User: How can a small helical binder grip a site made largely of loops, where nonpolar side chains that need shielding from water sit among polar groups that need partners? The target is a SnoaL-like domain-containing protein from Actinomycetes.

Target sequence: MSDTRAADVAAIRAVLAESYRAWEAGDATAMVADYTEDATAILPGSLRDGREAVRASMDLAFAGPLKSTSTWNRTLGIRFLGRDAALVVNESGILFGGASEVPDAHKVYATWVLEKRDGRWLIAAYHNSPMHLPTA

Starting 94-residue minibinder: SNYEDYTLTDEEEKLSQSEILKQMRKLANAYFGGDASDPEEELKILYKLLSNFFLYYRKVYEEKQAGNKEAGKVSEEEKKLLEKVWRLALSHGF

The two are predicted to dock like this:
Amino acid sequence: MSDTRAADVAAIRAVLAESYRAWEAGDATAMVADYTEDATAILPGSLRDGREAVRASMDLAFAGPLKSTSTWNRTLGIRFLGRDAALVVNESGILFGGASEVPDAHKVYATWVLEKRDGRWLIAAYHNSPMHLPTA
Amino acid sequence: SNYEDYTLTDEEEKLSQSEILKQMRKLANAYFGGDASDPEEELKILYKLLSNFFLYYRKVYEEKQAGNKEAGKVSEEEKKLLEKVWRLALSHGF
Repeated sequence: MSDTRAADVAAIRAVLAESYRAWEAGDATAMVADYTEDATAILPGSLRDGREAVRASMDLAFAGPLKSTSTWNRTLGIRFLGRDAALVVNESGILFGGASEVPDAHKVYATWVLEKRDGRWLIAAYHNSPMHLPTA
Repeated sequence: SNYEDYTLTDEEEKLSQSEILKQMRKLANAYFGGDASDPEEELKILYKLLSNFFLYYRKVYEEKQAGNKEAGKVSEEEKKLLEKVWRLALSHGF
């Protein structure tokens, strides 16, 4: 991997890691700080259209169901779509109360789309899908 | 909105696994039974239900780490409740 590409991988990982740190802090504004203004987040049954929609949804969730949670994330791959776009595929899940593992039934596959603007990598899209589908 | 209406009280966070499951059943019955008077009350019931769901798994994890091998064992009826609430959580972006 060239030095330039290695720097891009490190920056992409750092953008995502800061979002994970902000989740644990319950700080929705910090969590979306590296999102583009028009970013989308898609989860089953849910479209959050724009950085502010993501922030507002997460702010309310951190006050309730997601209080005192963190995330578990394992990167499966990073692919570049030219110089200024990348896809990151993760396995992910929510950790409750200091748990070190996510039950397999609660894991998702997640795709992050990032773009580089003015030397900064920003999150343009997030999409996840359950790793294991429940019956009907 | 008042964020306190969407979260668990200190007393609710102290409930046992079995008590949390009973609260979940009550909240699920209210949610799926259409008991809410308006969309805001429906959202409050939903968030209380999901908060109990995630608290349940936190408690199970803590008990397993403390050496309780029976933590998280549930009846078939309780298992179906947990699966239904998980599907609901997914459909609301959790």

Expert: It has to match the surface closely enough to repay the cost of displacing water. All structures and binding outcomes here are computed, with no experimental measurement behind them. Each variant is made from and compared with the best design so far, called the working design.

User: Does the variant with binder substitutions E13R and L90M retain less affinity than the starting design?

Expert: Yes, it is predicted to retain less. Binder E13, in helix 1, has no stable target contact, while L90, in helix 4, rests against target P44 and P130. The variant cannot be placed reliably, so the cause is unresolved.

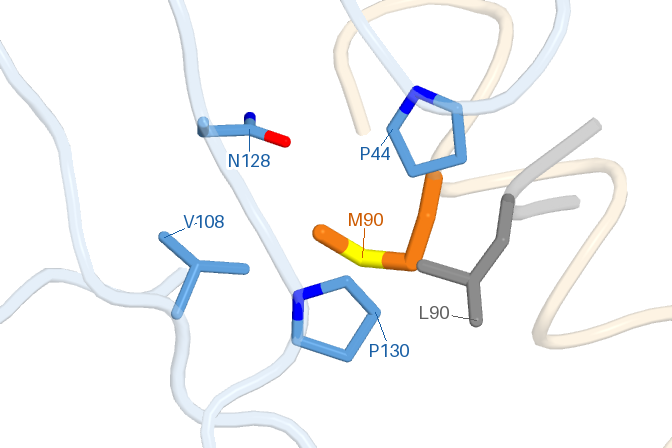
Binder L90M near target P44, V108, N128 and P130, with the old side chain gray, the new one orange and target residues blue. The close-ups each come from a single predicted structure, whose polar contacts are dashed; the text counts only contacts that most of the models share.

User: Would swapping the working design for the Y6F and W86Y variant improve it?

Expert: No, that is a predicted setback. Binder loop residue Y6 lies against target L60, and W86 in helix 4 against target H106. One substitution removes a hydroxyl and the other shrinks an aromatic surface, but the resulting geometry is uncertain.

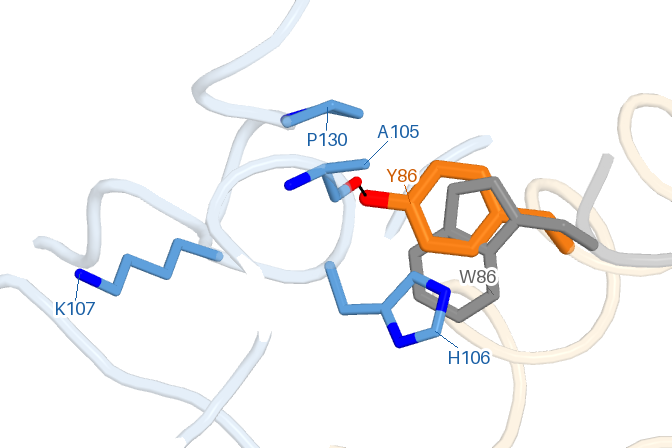
Binder W86Y near target A105, H106, K107 and P130.

User: Does the F54L and L90W variant bind more tightly or more loosely?

Expert: More loosely, by prediction. Binder F54, in helix 3, contacts target P65 and F96. Leucine offers less surface there, while tryptophan adds bulk at binder position 90. With no dependable model of this complex, neither can be singled out.

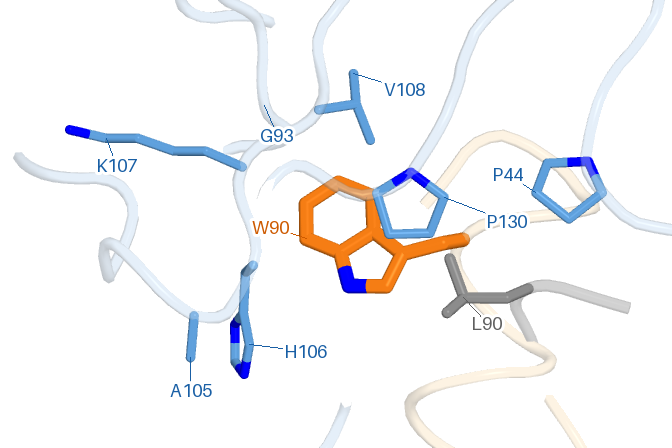
Binder L90W near target P44, H106, V108 and P130.

User: Is the interaction likely to be reinforced by F53A and S91N?

Expert: No, it is expected to be undermined. Binder F53 only grazes target H106, and S91 brushes target P44, G45 and S46. These faint contacts do not explain the loss, and the variant's placement is unclear.

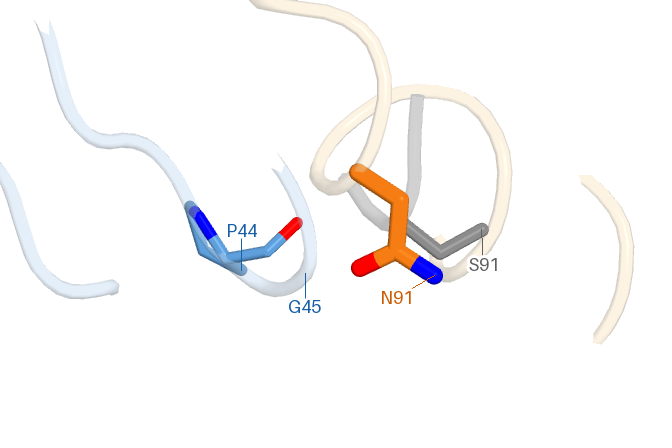
Binder S91N beside target P44 and G45.

User: Does the F53Y variant retain less affinity?

Expert: No, its predicted affinity is about the same. Where phenylalanine hardly reaches target H106, tyrosine lies against it and adds a hydrogen bond. That bond may only repay the cost of taking both groups out of water. The working design is unchanged.

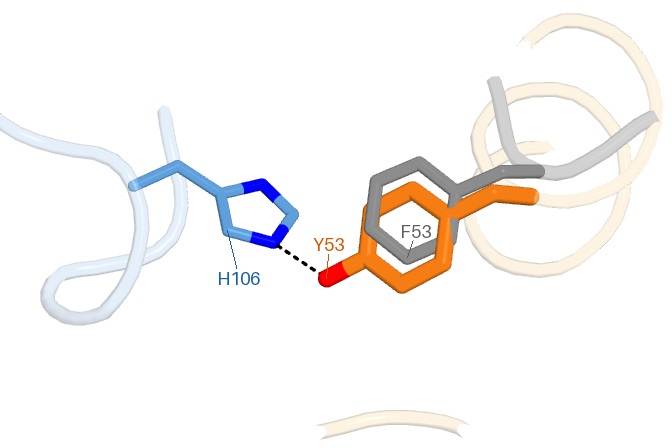
Binder F53Y beside target H106.

User: Would switching to Y3K be an improvement?

Expert: No, it is modelled as a lateral change, so the starting design stays. Binder loop residue Y3 hydrogen-bonds to target D59 and touches L60 and A63. Lysine forms a salt bridge with D59 and keeps A63 but loses L60, plausibly an even trade. Binder Y57 also gains contact with target F96.

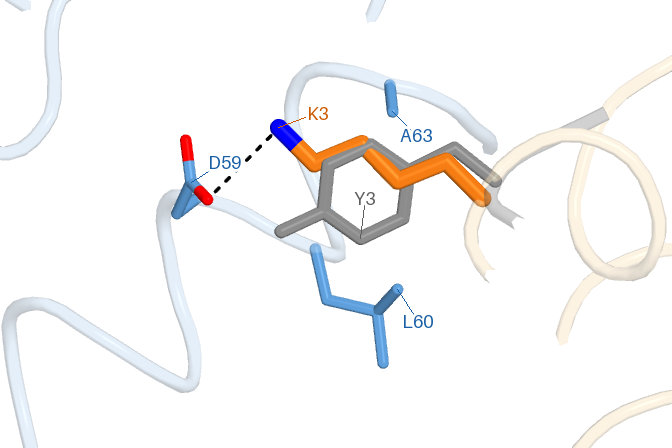
Binder Y3K near target D59, L60 and A63.

User: Does binder substitution G93L make binding tighter or looser?

Expert: Far tighter in the prediction, and this becomes the working design. The glycine, in helix 4, makes a backbone hydrogen bond to target R48. Leucine instead nestles against target P65 and L66, probably burying nonpolar surface that glycine cannot. Binder F94 leaves target A61, P65 and L66, while binder Y47, F53 and Y57 gain packing against target A61, H106 and F96, respectively.

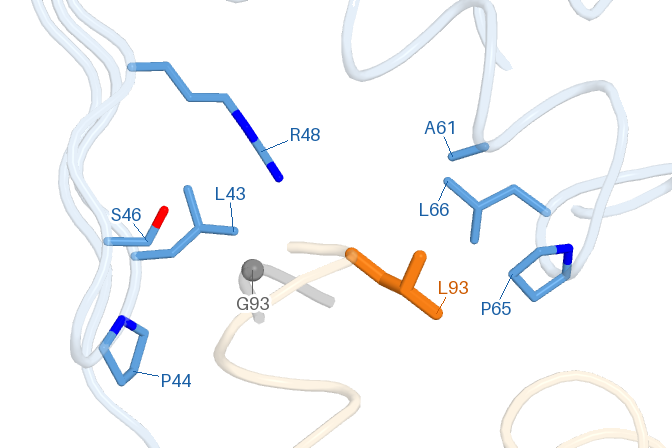
Binder G93L near target L43, R48, P65 and L66.

User: Are Y3K and F54M together likely to reinforce the interaction?

Expert: Yes, reinforcement is predicted, and both are carried forward. Binder K3 keeps tyrosine's contact with target A63 and adds the D59 salt bridge. Binder M54 keeps target P65 and F96 and also reaches I94, perhaps because methionine bends where a ring cannot. Binder T7 regains a hydrogen bond to the target A63 backbone, while F53 loosens from target H106. The earlier neutral Y3K result hints that methionine helps, but it comes from a different background.

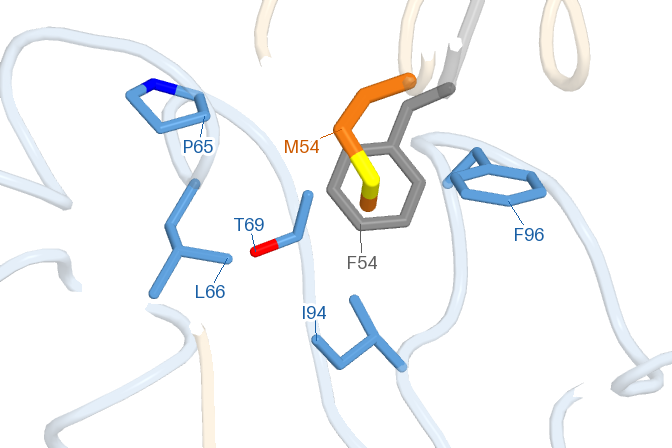
Binder F54M near target P65, L66, I94 and F96.

User: Does the S51N and L93Y variant retain less affinity?

Expert: Yes, far less is predicted. Binder S51 skims target G64 and P65, and L93 sits against target P65 and L66. Larger, polar replacements might crowd this loop, but no trustworthy structure shows what happens.

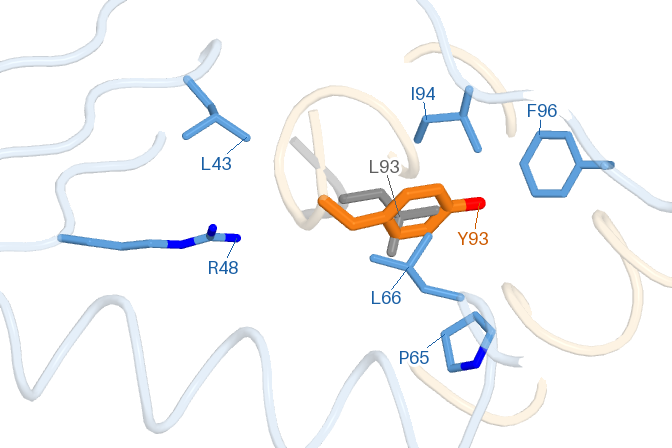
Binder L93Y near target R48, P65, L66 and F96.

User: Would adopting L93A improve the working design?

Expert: No, it is a large computed setback. Alanine gives up leucine's packing on target P65 and L66, leaving only glancing contact with L43, R48 and L66. Binder F94 also loses target L43. A methyl group appears too short to fill this space.

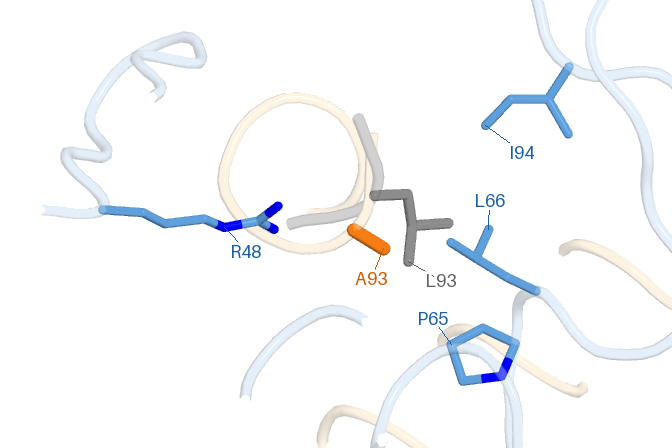
Binder L93A near target R48, P65, L66 and I94.

User: Does the Y47E and R87M variant bind more tightly or more loosely?

Expert: Far more loosely, as modelled. Binder Y47, in helix 3, covers target L60, A61 and P65. Binder R87, in helix 4, lies along target P134 and A136 and hydrogen-bonds to the T135 backbone. Glutamate probably suits the nonpolar patch poorly, and methionine lacks arginine's hydrogen-bond donors, but the new arrangement is too uncertain to divide the blame.

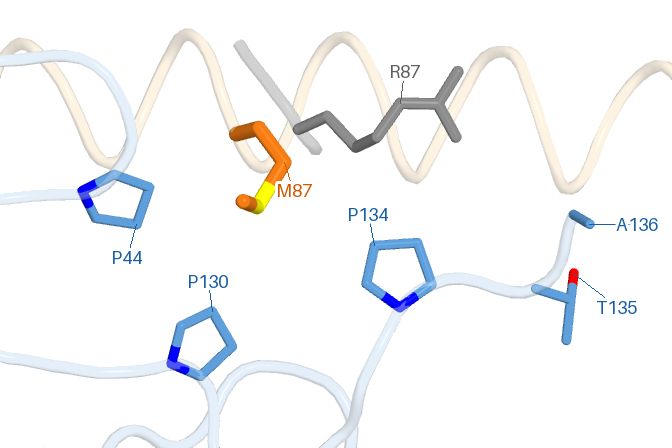
Binder R87M near target P134, T135 and A136.

User: Are R87K and L93E likely to strengthen the interaction?

Expert: No, they are predicted to undermine it greatly. Binder K87 keeps target P134 but loses T135 and A136. Binder E93 trades target P65 and L66 for contact with L43 and a salt bridge with R48. Binder F94 shifts from target L43 and V108 onto the vacated pair. The new charge pairing apparently cannot cover the combined losses.

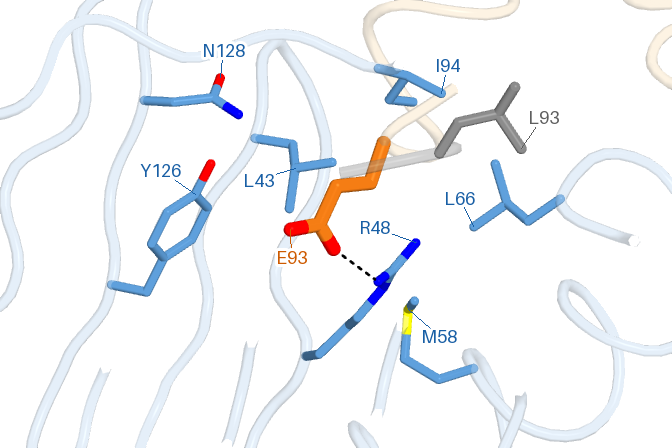
Binder L93E near target L43, R48 and L66.

User: Does the Y6F and L90F variant retain less affinity?

Expert: Yes, its computed affinity is lower. Binder F6 still meets target L60, while F90 keeps leucine's contacts with target P130 and P134 and adds H106 and V108. The contacts do not explain the decline, and touching more residues need not mean a better fit.

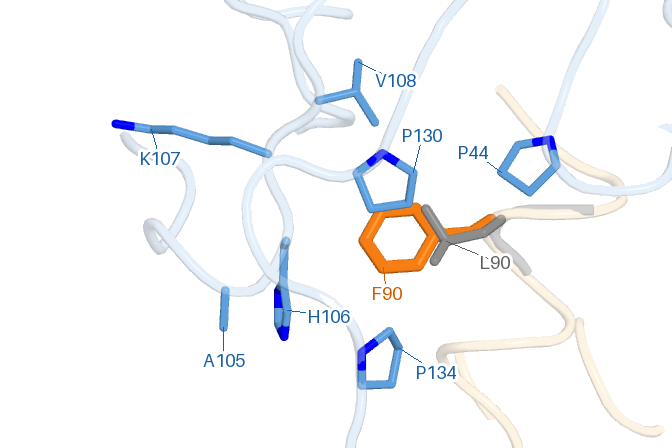
Binder L90F near target H106, V108, P130 and P134.

User: Would moving to T7A and F53Y improve the working design?

Expert: Yes, an improvement is predicted, and both substitutions are kept. In the binder's opening loop, A7 loses threonine's hydrogen bond to target A63 and only brushes A63 and G64. Binder Y53 turns a faint contact with target H106 into packing and a hydrogen bond. Binder W86 leaves H106 and gains target A105, H132 and L133, while binder M54 and F94 lose target I94 and L43, respectively. F53Y alone is neutral in the starting design, so the gain may depend on T7A or the changed surroundings.

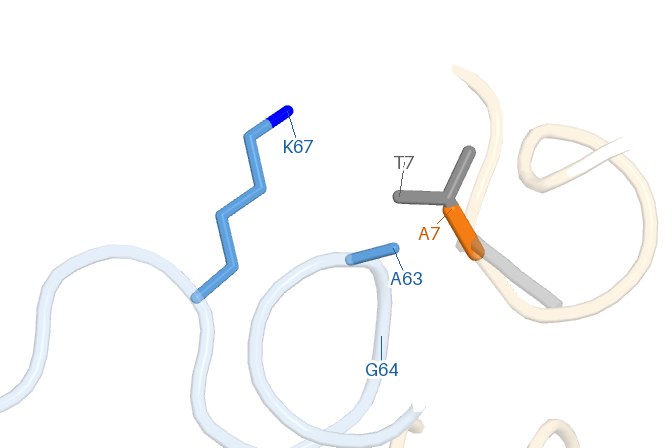
Binder T7A near target A63, G64 and K67.

User: Does the E63D variant bind more tightly or more loosely?

Expert: Neither; it is predicted to bind about as well and is not kept. Neither acid at this position in binder helix 3 makes lasting target contact, which probably explains why shortening it matters little.

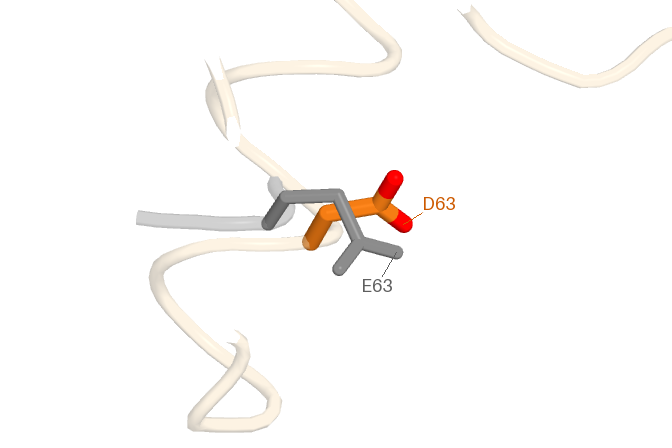
Binder E63D, with no target residue near enough to draw.

User: Is the interaction likely to be reinforced by Y57R and R87V?

Expert: No, it is expected to stay about the same, and the working design stands. Binder R57 preserves tyrosine's contacts with target F96 and H106 and adds a hydrogen bond to H106, while binder V87 still meets target P134. Binder W86 gains H106, and binder F94 gains target G93. However, binder Y53 loses its hold on H106, and binder Y61 its bond to the target S100 backbone. The gains and losses may cancel.

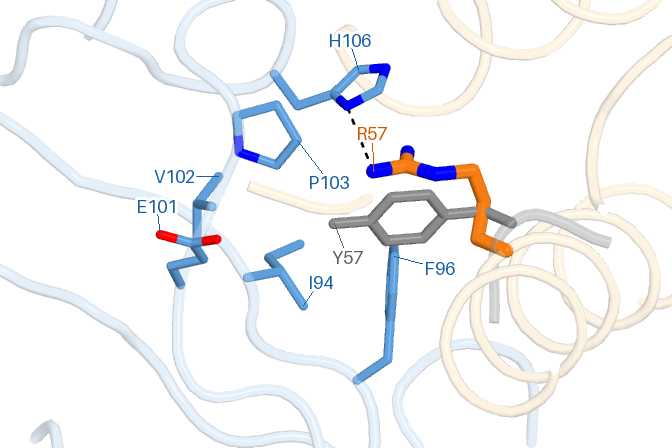
Binder Y57R near target I94, F96, E101 and H106.

User: Which design is best overall?

Expert: The one carrying Y3K, T7A, F53Y, F54M and G93L. It is predicted to bind far better than the start, with a confidently modelled interface.

Final sequence: SNKEDYALTDEEEKLSQSEILKQMRKLANAYFGGDASDPEEELKILYKLLSNYMLYYRKVYEEKQAGNKEAGKVSEEEKKLLEKVWRLALSHLF

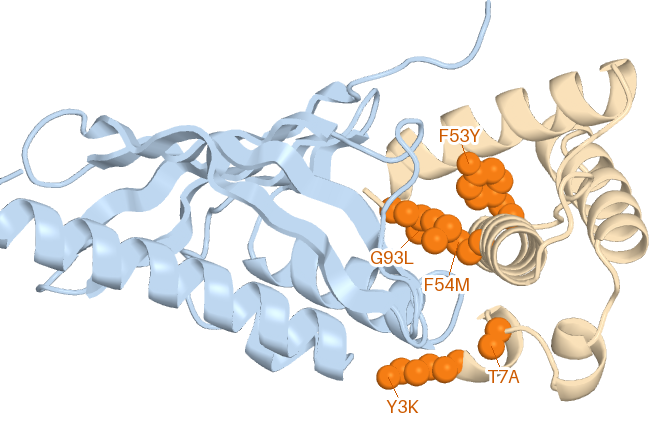
The final complex, with the target pale blue, the binder pale orange and side chains that differ from the start as orange spheres.

User: What does this target want from a binder?

Expert: The predictions most clearly favor leucine at binder position 93, against target P65 and L66. Binder Y47, L50 and M54 extend the nonpolar cover around P65, with the flexible methionine also reaching target F96.

Around that patch, the favored design pairs binder K3 with target D59, offers target H106 a ring and a hydroxyl through Y53, and sets the nonpolar surfaces of W86 and L90 against the target loop running from P130 to P134. Binder S91, H92 and F94 add hydrogen bonds involving backbone groups. Support for K3 with M54, and for a small A7 with Y53, applies to each pair rather than its separate members.

The predictions argue against shrinking binder L93. Less directly, since these substitutions come in pairs, they disfavor tyrosine or glutamate at 93, an acid at 47, and methionine or aromatic rings at 90. Overall, they favor preserving well-fitted nonpolar packing, since an added hydrogen bond or salt bridge does not by itself ensure a gain.